The target is a phage protein.

Target sequence: MKLTKQEQSVVIGTFISILGEQVVNERINPDKLEKTSVIHNELHDNTTPKQRREAMISLLDKTMDVFLENKE

Starting minibinder sequence: SKAKKKKIKELEKILEEKTKTARALVDEVFKQAAEGKNDKEFQILKLKAFLAILSAGDAKFQIEELREEVAEEEAQ

Modelled complex:
Amino acid sequence: MKLTKQEQSVVIGTFISILGEQVVNERINPDKLEKTSVIHNELHDNTTPKQRREAMISLLDKTMDVFLENKE
Amino acid sequence: SKAKKKKIKELEKILEEKTKTARALVDEVFKQAAEGKNDKEFQILKLKAFLAILSAGDAKFQIEELREEVAEEEAQ
Repeated sequence: MKLTKQEQSVVIGTFISILGEQVVNERINPDKLEKTSVIHNELHDNTTPKQRREAMISLLDKTMDVFLENKE
Repeated sequence: SKAKKKKIKELEKILEEKTKTARALVDEVFKQAAEGKNDKEFQILKLKAFLAILSAGDAKFQIEELREEVAEEEAQ
């Protein structure tokens, strides 16, 4: 599955926001999470909510395509 | 602006409900994973949890868009 950097950033930010930082911090390496947050915040600050929503819809479509391909 | 602020409050309630649903599904995914489950029903549960997270995220992005619009209107 080929995700753009923006799609990767949106899925990461959405999961952290919705699941809550405490749950994520218990399960993810802190150094990885910190480095990821820096990149995510830069991408978030340089996009609009409409652009992020469009990236999320594209991510969903790509995820469903891969899911349907892996029946066998 | 007043209509948009009312819509934001409605979406905030929807976001809260969707977040609760997403967290409950994720908790169940973690529970079944710890039990070693990997059957077809578990794979469907993982997809449901993923979709619930994205659905909550969509509500969040709608709120952000409306908040920007309100801020622009009030700055004029």

All structures here are generated by a model, and the effects on binding are predicted from them, not measured.

## Candidate 1: Histidine for glutamine

What does Q62->H do in the binder's second helix?

Result: It is favored by the calculation. The starting design has no reliable placement on the target, whereas this one settles with H62 against target R53, perhaps because a ring suits arginine's flat end. It becomes the parent, the design that further mutations build on.

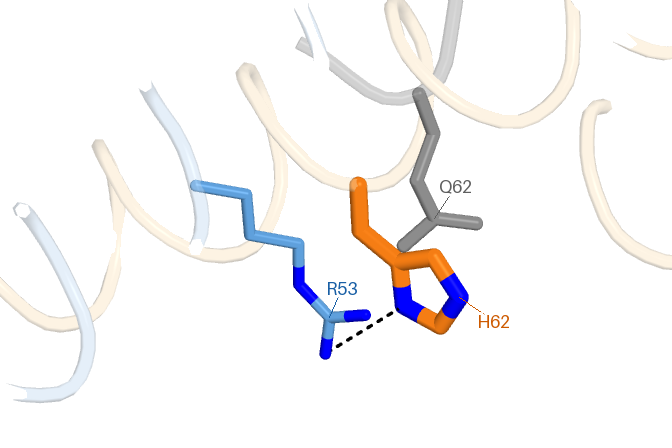
Q62->H beside target R53, with the old side chain gray, the new one orange and the target blue. Only one of the repeated predictions is pictured each time, with dashes for its possible hydrogen bonds; only those that persist from model to model count as bonds in the text.

## Candidate 2: Neighboring aromatics

How does I53->F + L54->Y fare, midway along helix 2?

Result: The pair is predicted to diminish binding sharply, and the parent stays. I53 lay against target T14, F15 and L19, and L54 against target M56, L59, L60 and T63. The binder now lacks a dependable position, suggesting that one or both rings crowd this largely nonpolar surface.

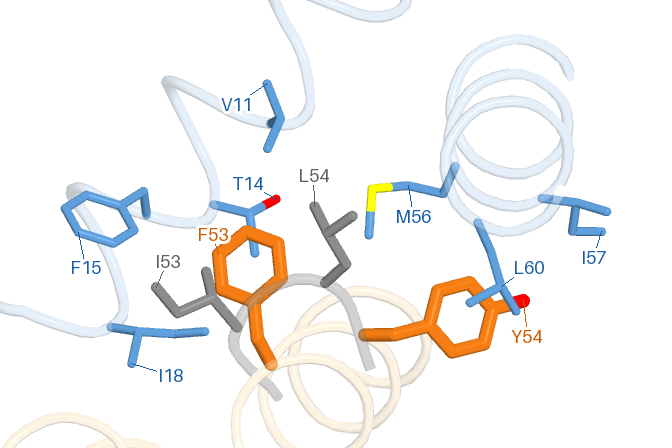
I53->F + L54->Y with target T14, F15, M56 and L60.

## Candidate 3: Positions 55 and 57

What happens when S55->F + G57->M enlarges two small helix 2 residues?

Result: The calculation strongly disfavors it, so neither mutation is kept. S55 only grazed target L60, as G57 did target T14, I18 and M56. No convincing complex forms, so those light contacts may mark tight clearance.

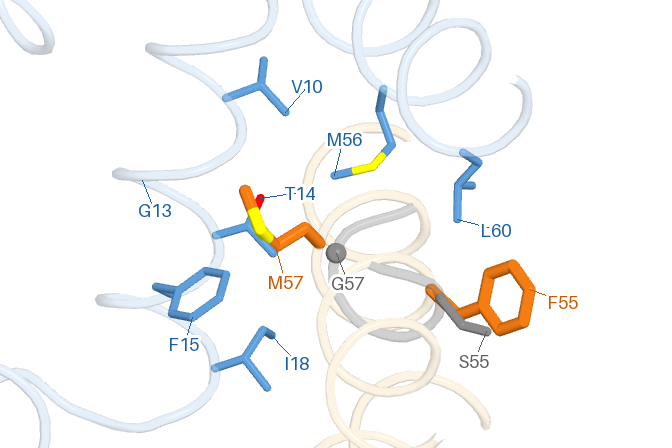
S55->F + G57->M overlaid on the parent's pose, near target T14, I18, M56 and L60.

## Candidate 4: A charge reversal

Does L54->Y + D58->R + E68->D suit helix 2?

Result: It is predicted to be very harmful and is dropped. In the parent, D58 forms a salt bridge with target R53, L54 meets the patch around target L59, and E68 rests on target P49. The candidate cannot be placed reliably. Repulsion from R58 and crowding by Y54 are both plausible causes.

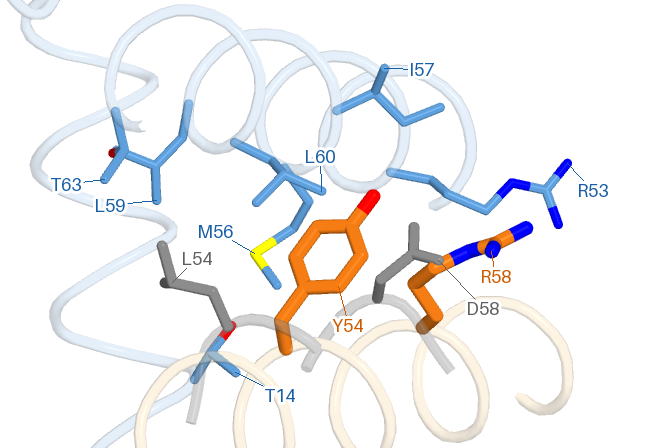
L54->Y + D58->R among target R53, M56, L59 and L60.

## Candidate 5: Arginine and asparagine

What about I44->R + D58->N, also on helix 2?

Result: This pair is predicted to boost binding and is carried forward. R44 keeps I44's contact with target F67, adds target K71, and hydrogen-bonds to the target backbone at N70 and K71. N58 gives up the salt bridge to target R53 but stays against M56 and L60. The new hydrogen bonds may outweigh that loss.

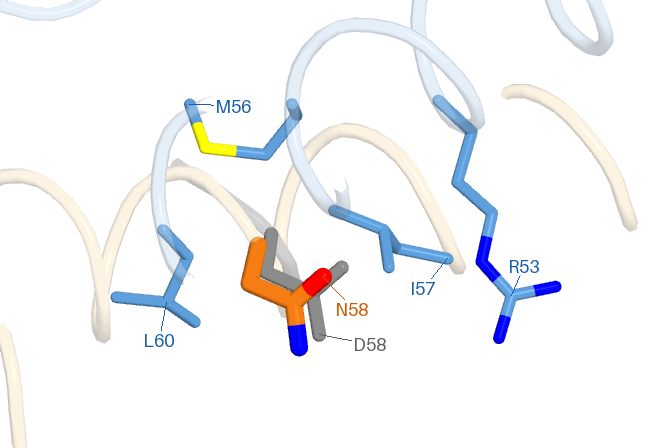
D58->N with target R53, M56 and L60.

## Candidate 6: Charges for rings

How does helix 2 take F50->K + H62->E?

Result: The calculation heavily disfavors it, leaving the parent in place. F50 nestled against target V11, F15 and T63, while H62 hydrogen-bonded to target R53. No trustworthy arrangement remains, possibly because burying lysine's charge in a mostly nonpolar site is costly.

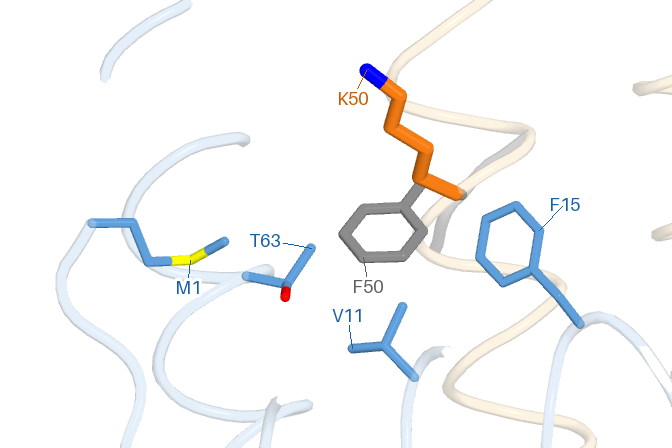
F50->K superimposed on the parent's pose, with target V11, F15 and T63.

## Candidate 7: Two acidic positions

What comes of D27->A + E64->D, one mutation in each helix?

Result: The combination is predicted to be helpful and becomes the parent. Position 27 has no consistent target contact before or after. E64 brushed target P49 and R52, and the shorter D64 brushes only P49. These contacts do not explain the gain.

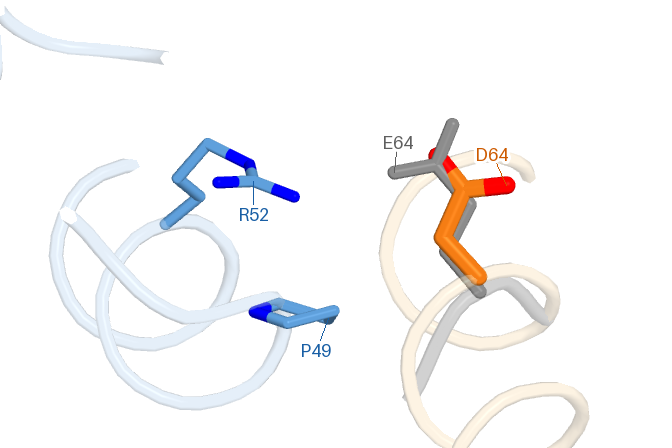
E64->D near target P49 and R52.

## Candidate 8: Along the first helix

How does helix 1 respond to L15->Y + F30->D?

Result: Predicted binding falls steeply, and both mutations are discarded. L15 only skimmed target I18, but F30 leaned on target V23 and R27. The binder's placement becomes uncertain. Aspartate could in principle pair with arginine, but it probably cannot replace the ring's broad surface.

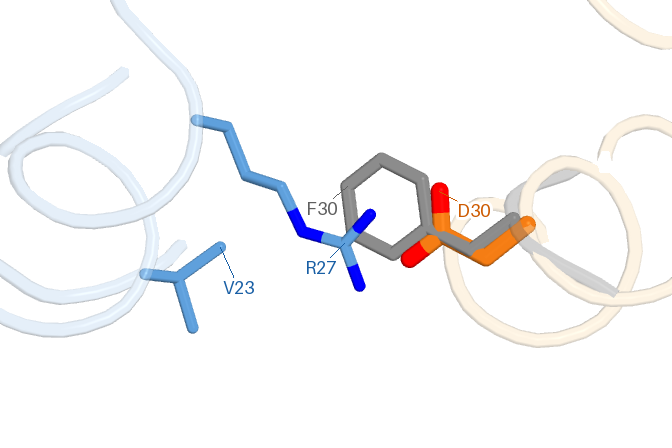
F30->D overlaid on the parent's pose, beside target V23 and R27.

## Candidate 9: Tyrosine and tryptophan

What is the effect of L47->Y + G57->W on helix 2?

Result: It is strongly disfavored by the calculation, so the parent stands. L47 touched target V66 and F67, and G57 sat close to target T14, I18 and M56. As in candidate 3, a large residue at 57 accompanies the loss of a credible complex, hinting at little room there, though neither candidate isolates it.

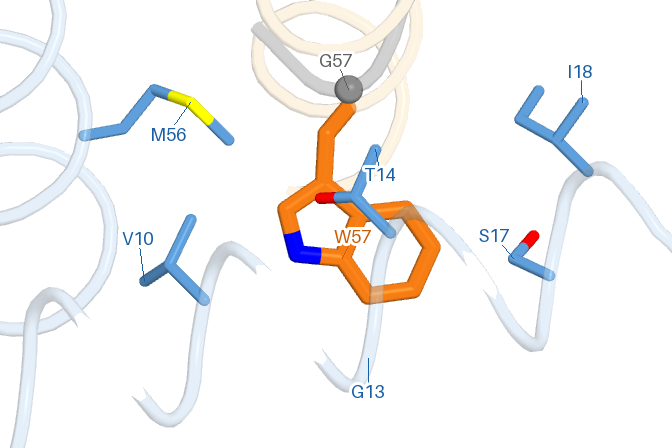
G57->W among target T14, S17, I18 and M56.

## Candidate 10: Added polar groups

Where does L47->Q + F61->Y on helix 2 lead?

Result: It is predicted to boost binding, giving a new parent. Q47 keeps leucine's contact with target F67 but loses V66. Y61 retains target V10, R53 and M56 and adds R52, an environment that may suit a ring with a polar tip.

Elsewhere, binder E65 gains contact with target P49 and R53, while binder R44, F50 and L51 lose target F67, V11 and T63, respectively. Neither mutation can be credited alone.

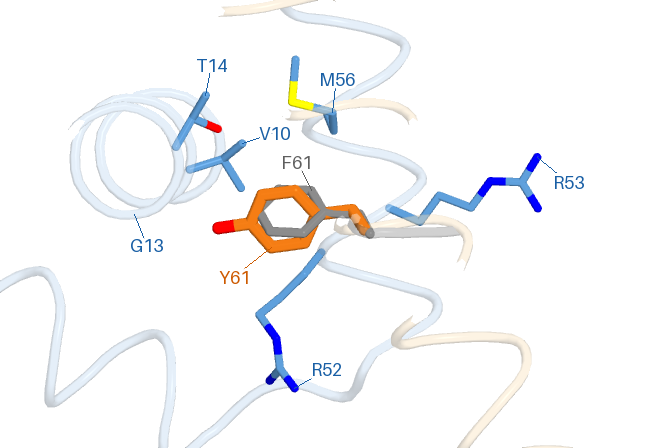
F61->Y with target V10, R52, R53 and M56.

## Candidate 11: Aliphatic side chains

How does I53->V + S55->I + K60->L play out on helix 2?

Result: The calculation favors the trio, and all are kept. I53 touched target F15 and L19, whereas the smaller V53 touches T14 and F15. I55 just reaches target L60, where serine had no steady contact. Binder L60 trades lysine's firmer contact with target S17 for light ones with S17 and I18.

Binder D64 gains a salt bridge to target R52 and contact with P49, and binder N58 picks up target M56, although binder L54 loses target M56 and L60. The benefit may come from this wider resettling.

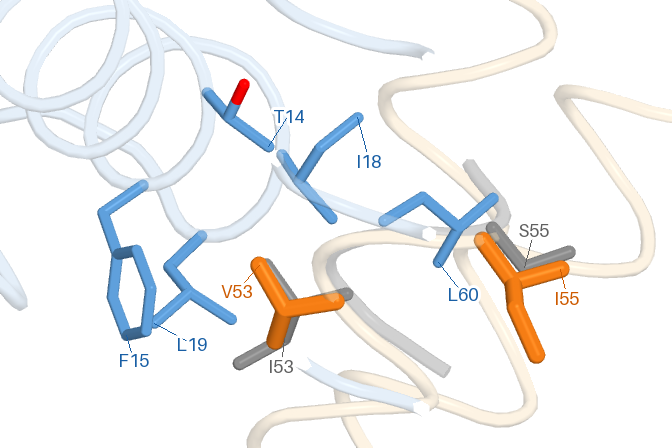
I53->V + S55->I near target T14, F15, L19 and L60.

## Candidate 12: Opposite ends of the second helix

What does R44->N + E68->L do at the edges of the interface?

Result: It is predicted to be harmless but no real help, so the parent is retained. N44 loses arginine's hydrogen bond to the backbone of target N70 and its contact with K71. L68 rests on target P49 as glutamate did. Either the lost contacts matter little or the mutations offset each other.

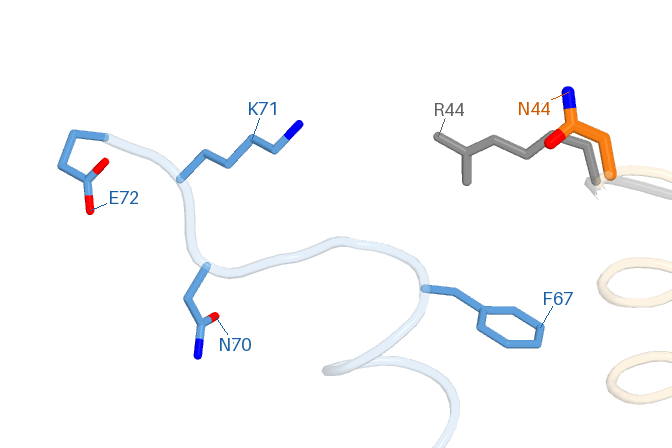
R44->N beside target F67, N70 and K71.

## Candidate 13: Related side chains

How does the calculation treat R44->K + F50->Y on helix 2?

Result: It strongly disfavors the pair, which is set aside. R44 reached target N70 and K71, and F50 met target V11, F15 and T63, but now no clear binding mode emerges. Since candidate 12 tolerated losing R44, the likelier cause is tyrosine's hydroxyl entering a snug, mostly nonpolar site.

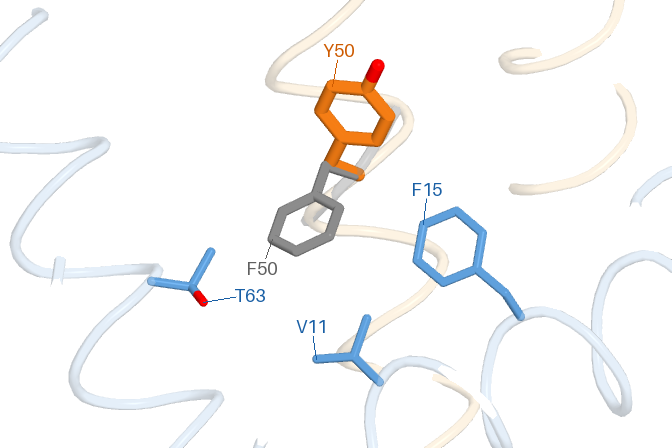
F50->Y superimposed on the parent's pose, with target V11, F15 and T63.

## Candidate 14: Positions 30 and 54

What follows from F30->R + L54->F, which alters both helices?

Result: It is predicted to diminish binding greatly and is not adopted. F30 lay against target V23 and R27, and L54 against target L59 and T63. The candidate finds no reliable fit. R30 may be repelled by target R27, and a ring at 54 may be too bulky, consistent with candidates 2 and 4.

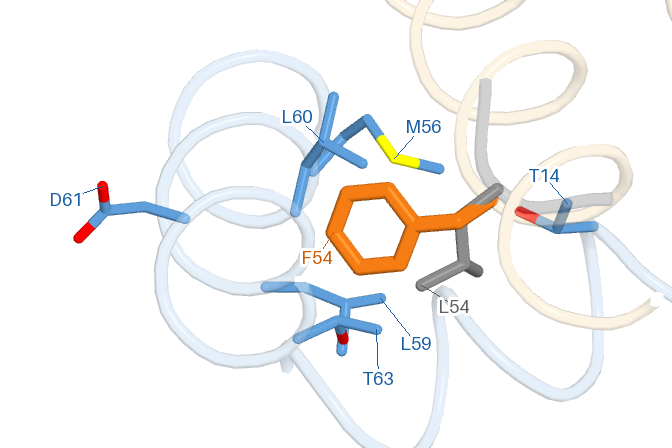
L54->F overlaid on the parent's pose, near target M56, L59, L60 and T63.

## Candidate 15: A glutamate in, a glutamate out

Does F30->E + E65->S, again spanning both helices, change the picture?

Result: It is predicted to be very harmful, and the parent remains. The mutations remove F30's ring from target V23 and R27, along with E65, which touched target P49 and K50 and formed a salt bridge with R53. Either loss could explain why the binder no longer docks convincingly.

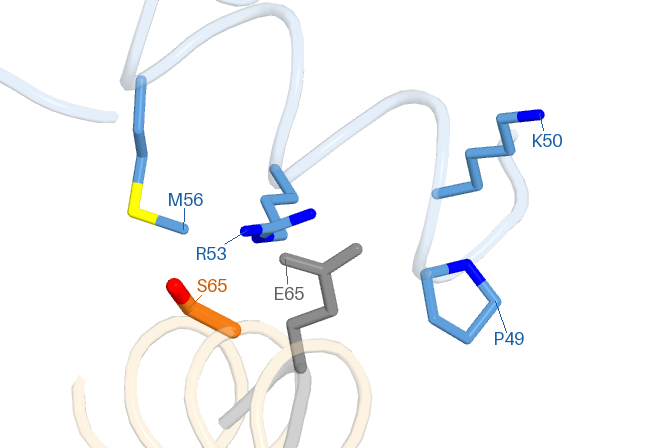
E65->S with target P49, K50 and R53.

## Candidate 16: Positions 15, 60 and 62

How does L15->M + L60->W + H62->E fare across the two helices?

Result: It is disfavored by the calculation and is not kept. M15 loses leucine's light touch on target I18, and W60 loses those on target S17 and I18. E62 replaces histidine's hydrogen bond to target R53 with a salt bridge, and binder V53 gains target I18. These mixed changes do not clearly explain the decline.

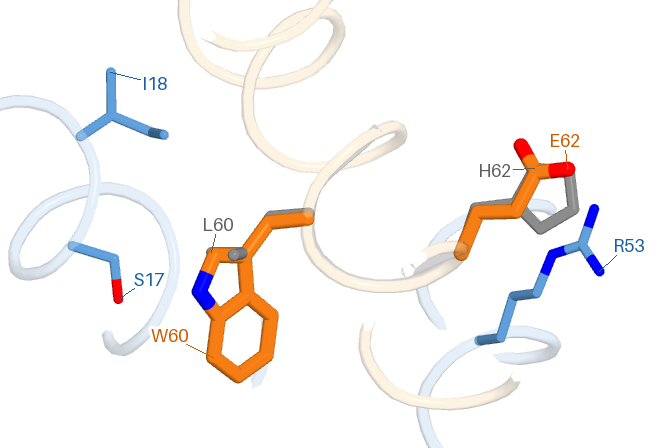
L60->W + H62->E near target S17, I18 and R53.

## What this target wants from a binder

The best design is candidate 11, which carries forward the mutations of candidates 1, 5, 7 and 10. It has a confidently modelled interface and is predicted to bind far better than the start.

Final sequence: SKAKKKKIKELEKILEEKTKTARALVAEVFKQAAEGKNDKEFQRLKQKAFLAVLIAGNALYHIDELREEVAEEEAQ

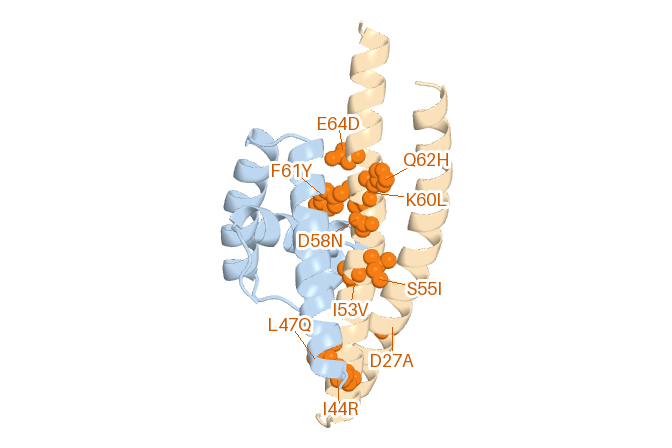
The final complex, with the target pale blue, the binder pale orange and side chains that differ from the start as orange spheres.

The predictions favor a nonpolar center with closely fitted side chains: binder F50 against target V11, F15 and T63, V53 against target T14 and F15, and L54 against target L59 and T63, with glycine at 57. From helix 1, F30 covers target V23 and R27, V26 meets target L19, and R23 hydrogen-bonds to the backbone of target I18.

Around target R52 and R53, they favor rings and acids, with binder Y61 and H62 lying against arginine and D64 and E65 forming salt bridges. Neutral N58 sits on target M56 and L60. The opposite edge, where binder R44 meets target K71 and Q47 meets target F67, accepts polar residues and appears more forgiving.

The predictions argue against charges at binder position 30, a charge or hydroxyl at 50, aromatic rings at 53 or 54, and bulk at 57. Each was tried alongside other mutations, so these cautions are inferences, best supported where the pattern recurs, at positions 30, 50, 54 and 57.